The target is a nuclear transport factor 2 family protein from Actinomycetes: MAETATEDTRQCARRYFEAWTTGDTATAGAALHPDFQFSAGDMQIDGRDAFLSAGAFPRDAVVTMVAEAYEGGVAFQMYDATLDGRTARIVEQLAVKDGLIVRSTFVTDMASFLALTGR
The binder is a nanobody, and its starting sequence is: QVQLVESGGGLVQPGGSLRLSCAASGFTFSSYVMGWFRQDPGKEREFVAALFPKGDAPAYADSVKGRFTISRDNAKNTLYLQMNNPKPEDTAVYYCARAKEEGSTLFGLEFAYWGQGTQVTVSS

The two are predicted to dock like this:
Amino acid sequence: MAETATEDTRQCARRYFEAWTTGDTATAGAALHPDFQFSAGDMQIDGRDAFLSAGAFPRDAVVTMVAEAYEGGVAFQMYDATLDGRTARIVEQLAVKDGLIVRSTFVTDMASFLALTGR
Amino acid sequence: QVQLVESGGGLVQPGGSLRLSCAASGFTFSSYVMGWFRQDPGKEREFVAALFPKGDAPAYADSVKGRFTISRDNAKNTLYLQMNNPKPEDTAVYYCARAKEEGSTLFGLEFAYWGQGTQVTVSS
């Protein structure tokens, strides 16, 4: 039972990662629960449609998975995002319920993230 | 000649309301992410809210979510911050900001143009 929940979470999170990193934004968006919540540092976006409208998936960054871990309904995906020769290491914690992602907590070194975004 | 001019600041009682305005000129207003930031004396400037132009999608700081509402009127080139149920910790100079690049998204976002600020003081 717990192994099945962990495996379901792994498949959901991996499909999400593969979809958004390869530009399949329709498949990536379909993985999100309508009430999806996103947070990054102080910024929070409530709702799947608001998150998607904010252009939530990078178009120009090269993303490389560094490490991943899954337990129950929670996924941790550590990846490097590189844009214009600048790299930020991100950990994204995903909460998965009933095959949909209900929450993402985006954790990164804020100085590296701001440098990546052209601050 | 990007110009951002804030107005509407002042003294407000806790539990009251106040609406800030930012009159924008010198650029295609509807094409840019706009935001509000605030700064207490002696502290770093902090993010309050942003409005992404596609779908007018809002983002908020956790500390203001559910109390403040960001919006805009593209016909008037004006950005708003509706401050409901303000708390003493919301006391700050509030700054209107525009993203550096047209069409910025969440992961390419940088704010590069700033107004002069407007003081908001929430009485204790």

Residues are numbered sequentially along each chain as shown, not by an antibody numbering scheme. Every structure here is a computed model, and each change in binding is judged from a structure prediction model's own rating of the interface; nothing has been measured in the lab.

The site on the target is mostly greasy. Helices supply Ala50, Phe51, Ser53, Ala54, Phe113, Leu114, Leu116 and Thr117. Strands supply Gln37, Phe38, Met43, Gln44, Ile45, Asp46, Ala81, Ile90 and Phe106, and loops add Asp42, Gly55, Ala56, Phe57 and Pro58. The polar groups, such as Gln44 and Asp46, sit toward one side.

In the starting model, the binder's CDR3 reaches into the greasy part. Its Leu106 rests against target Phe38, Met43, Ile45, Phe51 and Ala56, and its backbone hydrogen-bonds to the backbone of Ala54. Next to it, Phe107 lies against Ala56, Phe57, Pro58, Phe106 and Phe113, while Thr105 touches Gly55. From CDR2, Phe52 sits on Ala54, Ala57 on Ala50, and Ala59 on Met43 and Ile45. The framework contributes Phe47 against Met43, a backbone hydrogen bond from Tyr60 to Gln44, a hydrogen bond from Asp62 to Gln44, and Lys65, which forms a salt bridge with Asp46. Each design below changes the parent sequence, meaning the best one so far.

The first design carries two CDR3 mutations, F107S and E110R. Predicted binding is much weaker, and the parent sequence stays. In the parent, Phe107 fills a greasy patch of the target and Glu110 just brushes Arg119. The mutant has no reliably modelled interface, so its new contacts can't be read. A likely reason is that serine is too small and polar to replace the phenyl ring, though arginine facing Arg119 may also hurt, and the pair doesn't separate the two.

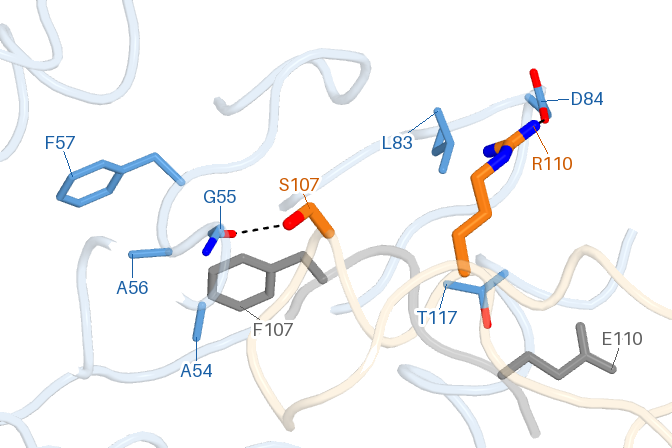
F107S and E110R in CDR3, with the old side chains in gray, the new ones in orange and target residues, including Ala56, Phe57 and Thr117, in blue. Dashes in these pictures mark polar contacts in a single prediction; the text counts only contacts that most of the models share.

The next design pairs F52H in CDR2 with K100Y in CDR3. The pair is predicted to weaken binding greatly, so the parent sequence is unchanged. Phe52 lies on target Ala54, whereas Lys100 has no lasting contact with the target. The model gives no dependable placement for either new residue. Histidine is more polar than phenylalanine and may suit the alanine surface less well, but the effect of K100Y is not isolated.

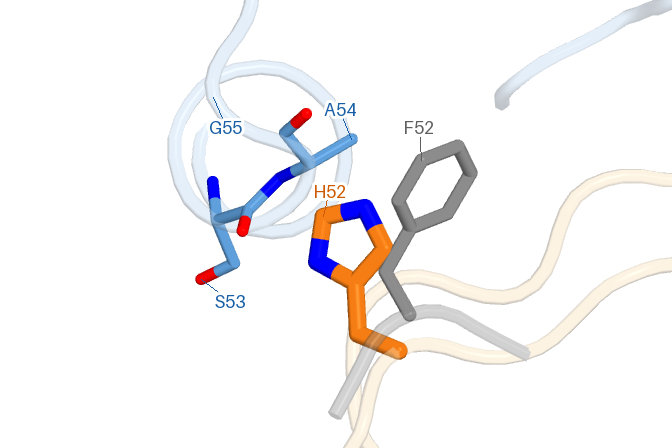
F52H, laid onto the earlier design's pose, near target Ser53, Ala54 and Gly55.

Two CDR2 mutations come together in the following design: F52Y and A57E. It is expected to be a far weaker binder and is not carried forward. In the parent, Phe52 and Ala57 rest on target Ala54 and Ala50. The modelled interface is too uncertain to show what replaces those contacts. Glutamate brings a larger, charged side chain to a spot where a small greasy one sits against alanine, which may be the main problem, although F52Y is present too.

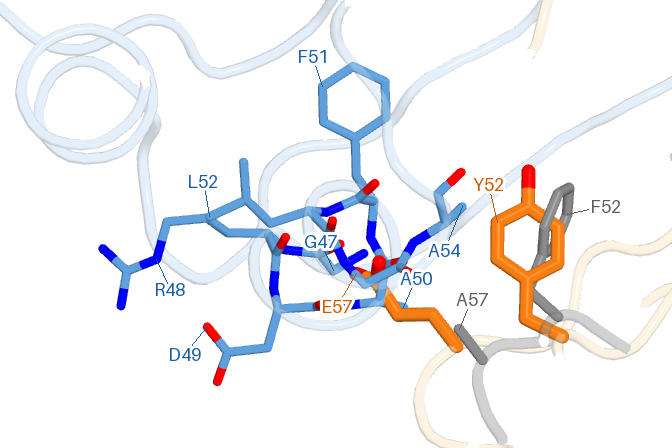
F52Y and A57E, laid onto the earlier design's pose, near target Ala50, Ser53 and Ala54.

In CDR3, G103D and G108T are made together. Predicted binding is stronger, and this design becomes the parent sequence. The contacts don't explain why. Gly103 has no steady contact with the target and neither does Asp103; Gly108 grazes Thr117, and Thr108 loses even that. Nearby, Leu106 no longer rests on Met43. The gain belongs to the pair, with no way to divide it.

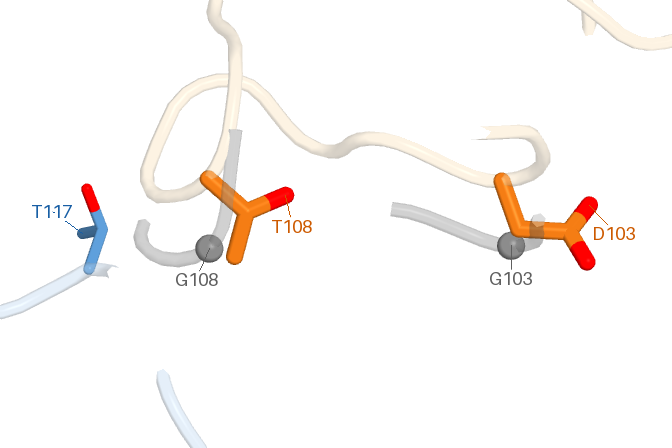
G103D and G108T in CDR3, near target Thr117.

A57G in CDR2 and T105A in CDR3 both make a side chain smaller. Together they are predicted to diminish binding severely, and the parent sequence remains. Ala57 had covered target Ala50, and Thr105 had covered Gly55. The mutant's interface isn't modelled reliably. Losing side-chain bulk at two contact points may contribute, but neither mutation is tested alone here.

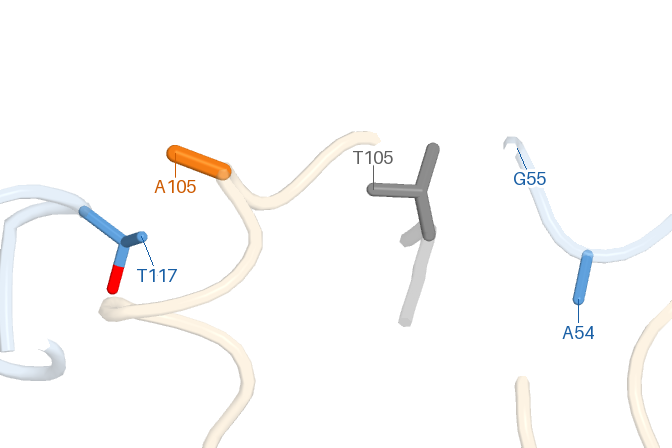
T105A, laid onto the earlier design's pose, near target Ala54, Gly55 and Thr117.

The next pair is G55N in CDR2 and E110D in CDR3. This design is expected to be a stronger binder, and it becomes the parent sequence. Gly55 only grazes target Ser53, while Asn55 hydrogen-bonds to it. At the other position, Glu110 lies along Arg119, and the shorter Asp110 makes no steady contact. The new hydrogen bond is the likelier source of the gain, since asparagine offers a polar side chain that glycine lacks, but the two mutations are not separated.

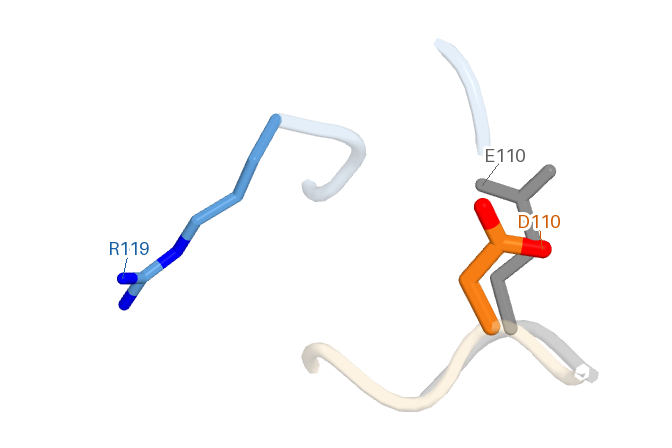
E110D in CDR3, near target Arg119.

A single mutation comes next, F107W in CDR3. It is predicted to boost binding, and tryptophan joins the parent sequence. Phe107 now lies against target Phe38, Ala56, Pro58, Phe106 and Phe113. Trp107 gives up Phe38 but rests on Phe57, Pro58, Ala81, Ile90, Phe106, Phe113 and Leu116, and its side chain hydrogen-bonds to the backbone of Ala56. A larger aromatic ring that can also hydrogen-bond plausibly suits this greasy pocket, and here the gain belongs to one mutation.

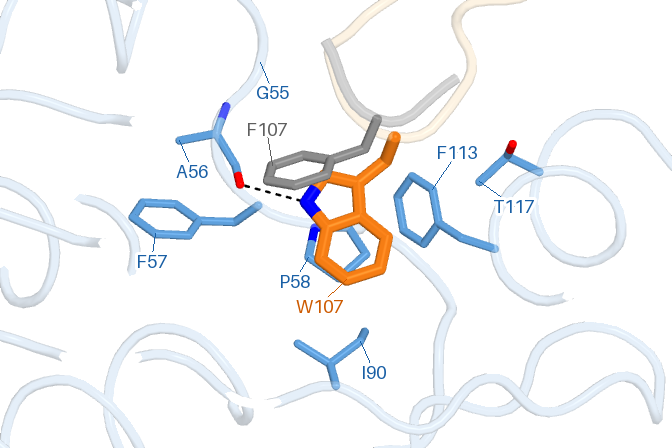
F107W in CDR3, near target Ala56, Phe57, Pro58, Ile90 and Phe113.

A57M and A59H enlarge two CDR2 side chains at once. Predicted binding is much weaker, and the parent sequence holds. Ala57 had rested on Ala50, and Ala59 on Met43 and Ile45. In the mutant the whole binder sits differently: Met57 merely grazes Asp42, and His59 lies against Met110. The larger side chains may not fit the original arrangement, though the pair doesn't show which one matters more.

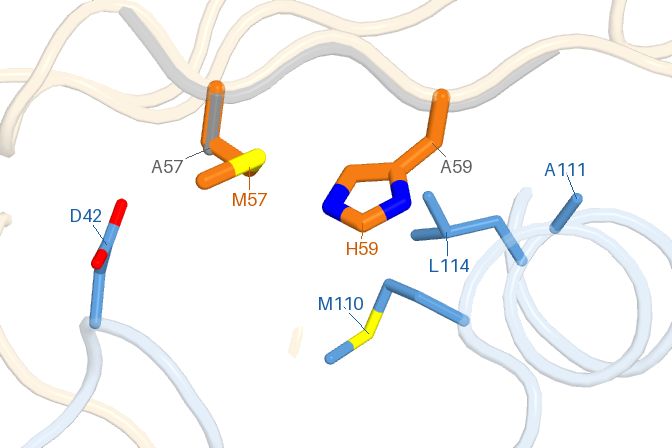
A57M and A59H, with the old binder laid onto the new pose, near target Asp42, Met110 and Leu114.

A59T is then tried alone. It is predicted to weaken binding greatly, so alanine stays at 59. On contacts alone this is a surprise: Thr59 still rests on Met43 and Ile45, as Ala59 does, and its side chain adds a hydrogen bond to the backbone of Gln44. Nothing in these contacts accounts for the loss, a reminder that an extra hydrogen bond doesn't guarantee a better prediction.

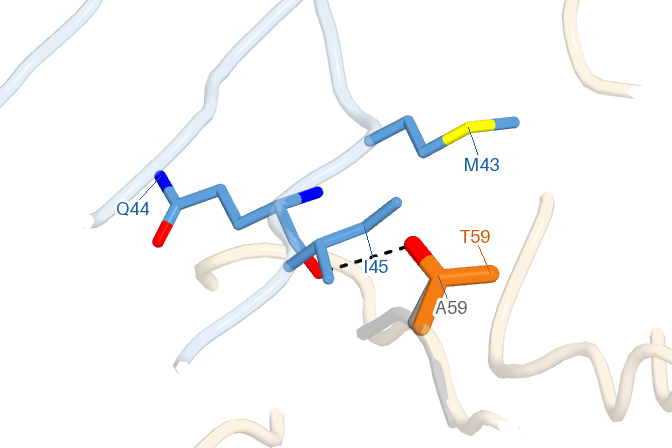
A59T in CDR2, near target Met43, Gln44 and Ile45.

F52Y returns, this time with A57S. The design is expected to be a weaker binder, and the parent sequence is kept. Tyr52 still lies on Ala54 and Ser57 on Ala50, while Leu106 regains its contact with Met43. Each mutation adds a hydroxyl group beside a greasy alanine without gaining a hydrogen bond to the target, which may carry a cost, but the pair can't assign it.

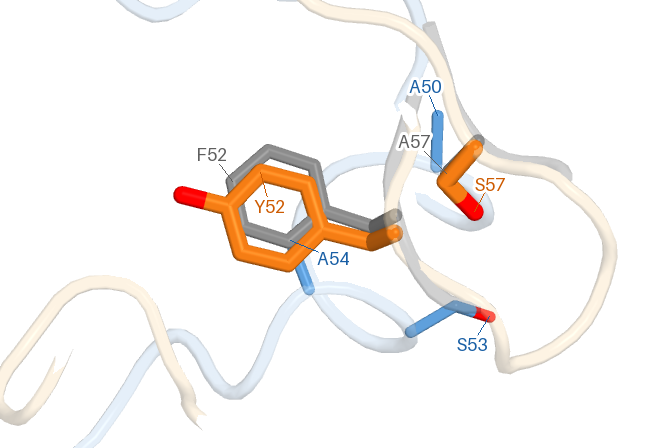
F52Y and A57S in CDR2, near target Ala50, Ser53 and Ala54.

At the centre of CDR3, L106K is made alone. It is predicted to diminish binding severely and is dropped. Leu106 rests on Phe38, Ile45, Phe51 and Ala54, and its backbone bonds to that of Ala54. Lys106 keeps the backbone bond and adds a side-chain hydrogen bond to the backbone of Ala56, but it no longer touches Ile45, and neighbouring Trp107 loses Ala81 and Leu116. A likely reason is that a positive charge is poorly suited to such greasy surroundings.

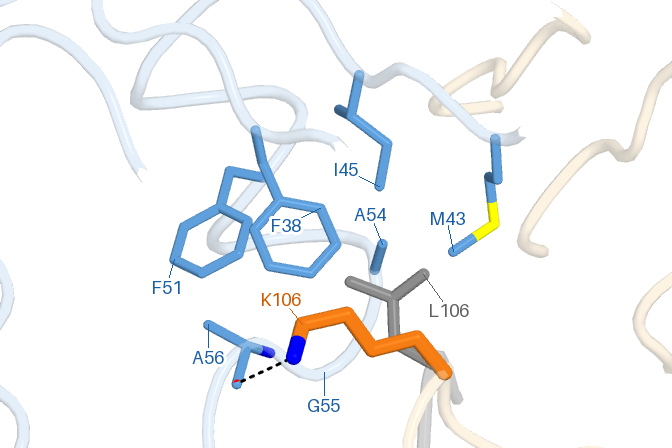
L106K in CDR3, near target Phe38, Ile45, Phe51, Ala54 and Ala56.

T105I and L106I change neighbouring CDR3 residues. Predicted binding is weaker, and the parent sequence stands. Ile105 keeps Gly55 and adds Ala54, while Ile106 retains every contact that Leu106 made, including the backbone bond. The contacts therefore don't explain the loss, and the pair leaves open which mutation causes it.

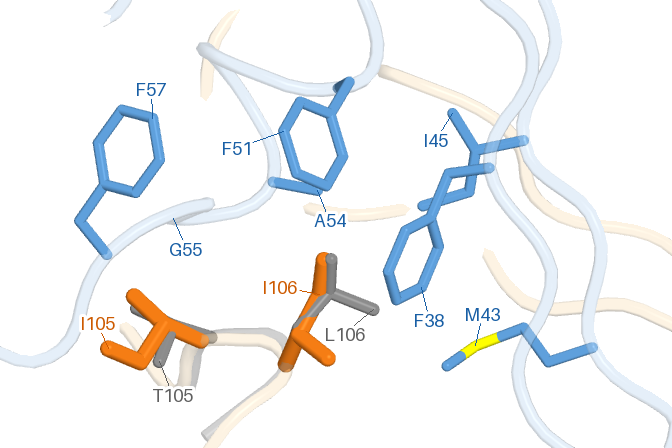
T105I and L106I in CDR3, near target Phe38, Ile45, Phe51, Ala54 and Gly55.

F52R tests position 52 by itself. It is expected to be a far weaker binder, and phenylalanine remains. Phe52 lies on Ala54; for Arg52, no trustworthy contacts can be read from the model. The simplest inference is that a charged side chain is a poor substitute for a ring resting on alanine.

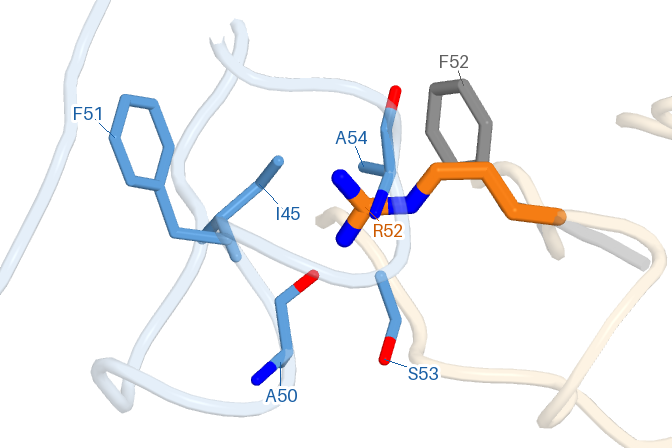
F52R, laid onto the earlier design's pose, near target Ala50, Phe51, Ser53 and Ala54.

F52M is combined with W107H. Predicted binding is much weaker, and neither mutation is carried forward. The parent's Phe52 covers Ala54, and its Trp107 fills the pocket and bonds to the backbone of Ala56. The mutant's interface is not placed reliably. Histidine is smaller and more polar than tryptophan, so it probably fills the pocket less well, but F52M may share the blame.

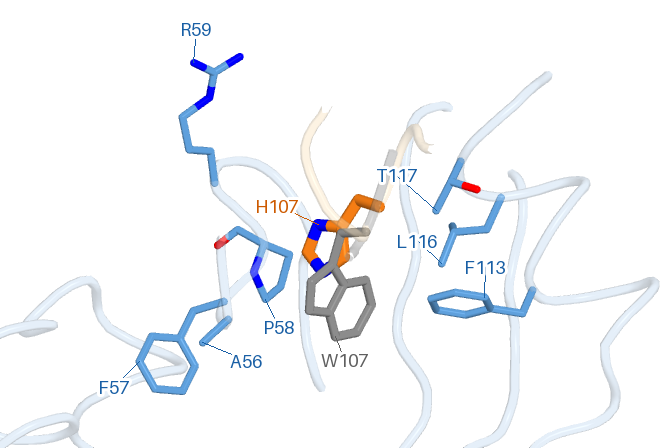
W107H, laid onto the earlier design's pose, near target Ala56, Phe57, Pro58, Phe113 and Leu116.

L106E puts an acidic side chain at the centre of CDR3. It is predicted to weaken binding greatly, and leucine stays. The parent's Leu106 touches Phe38, Ile45, Phe51 and Ala54, but what Glu106 touches is too uncertain to say. As with lysine, a charge among these greasy residues is the likely trouble.

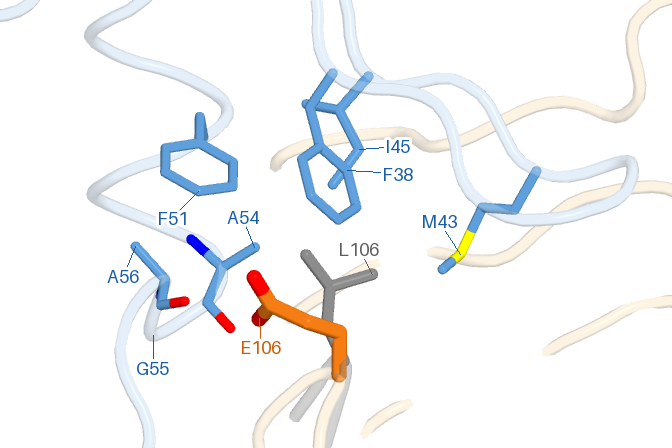
L106E in CDR3, near target Phe38, Ile45, Phe51, Ala54 and Ala56.

A57P is a single mutation in CDR2. It is predicted to diminish binding severely, and the parent sequence is unchanged. Ala57 rests on Ala50, whereas Pro57 has no steady target contact and the binder settles in a different pose. Proline restricts the backbone, which may disturb how CDR2 is presented.

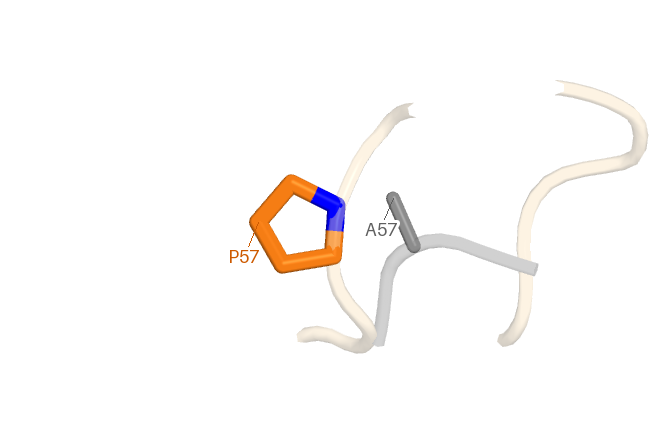
A57P, with the old binder laid onto the new pose and no target residue close enough to be drawn.

T105M enlarges the side chain beside Gly55. The design is expected to be a weaker binder, and threonine is retained. Met105 still lies on Gly55, just as Thr105 does, so the contacts give no clear reason.

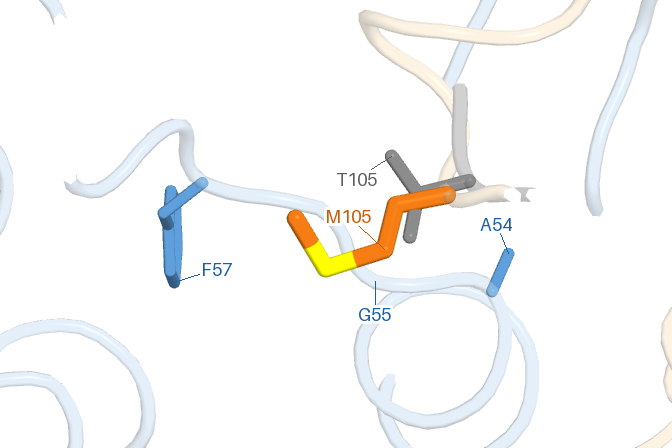
T105M in CDR3, near target Ala54, Gly55 and Phe57.

The best design overall is the parent sequence that came out of F107W, which carries G55N, G103D, F107W, G108T and E110D: QVQLVESGGGLVQPGGSLRLSCAASGFTFSSYVMGWFRQDPGKEREFVAALFPKNDAPAYADSVKGRFTISRDNAKNTLYLQMNNPKPEDTAVYYCARAKEEDSTLWTLDFAYWGQGTQVTVSS

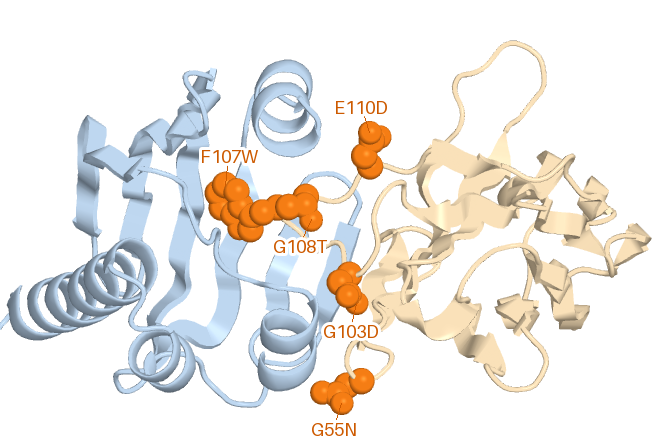
The whole final complex, with the target in pale blue, the binder in pale orange and the side chains that differ from the start as orange spheres.

Its predicted binding is much stronger than that of the starting sequence. For this target, the predictions favor a binder that puts a greasy CDR3 tip into the pocket. Position 107 wants a large aromatic side chain: tryptophan beats phenylalanine on its own, while serine and histidine appear only in losing pairs. Position 106 wants leucine, since lysine and glutamate each fail alone, and isoleucine does no better in its pair. Threonine remains the best choice seen at 105; methionine alone is weaker, and alanine and isoleucine lose in combination.

In CDR2, the predictions favor phenylalanine at 52, where arginine fails alone and tyrosine, histidine and methionine fail in pairs. Small alanines suit 57 and 59: proline at 57 and threonine at 59 each fail alone, and the other replacements lose in company. Asparagine at 55 is promising for its hydrogen bond to Ser53, though it arrived with E110D. The aspartate at 103 and threonine at 108 are worth keeping as a pair, without a clear reason from contacts. At the polar edge, Lys65 keeps its salt bridge with Asp46 and was never varied, so its importance is untested. Above all, avoid placing charge in the greasy centre, and don't count on an added hydrogen bond to make up for a poor fit.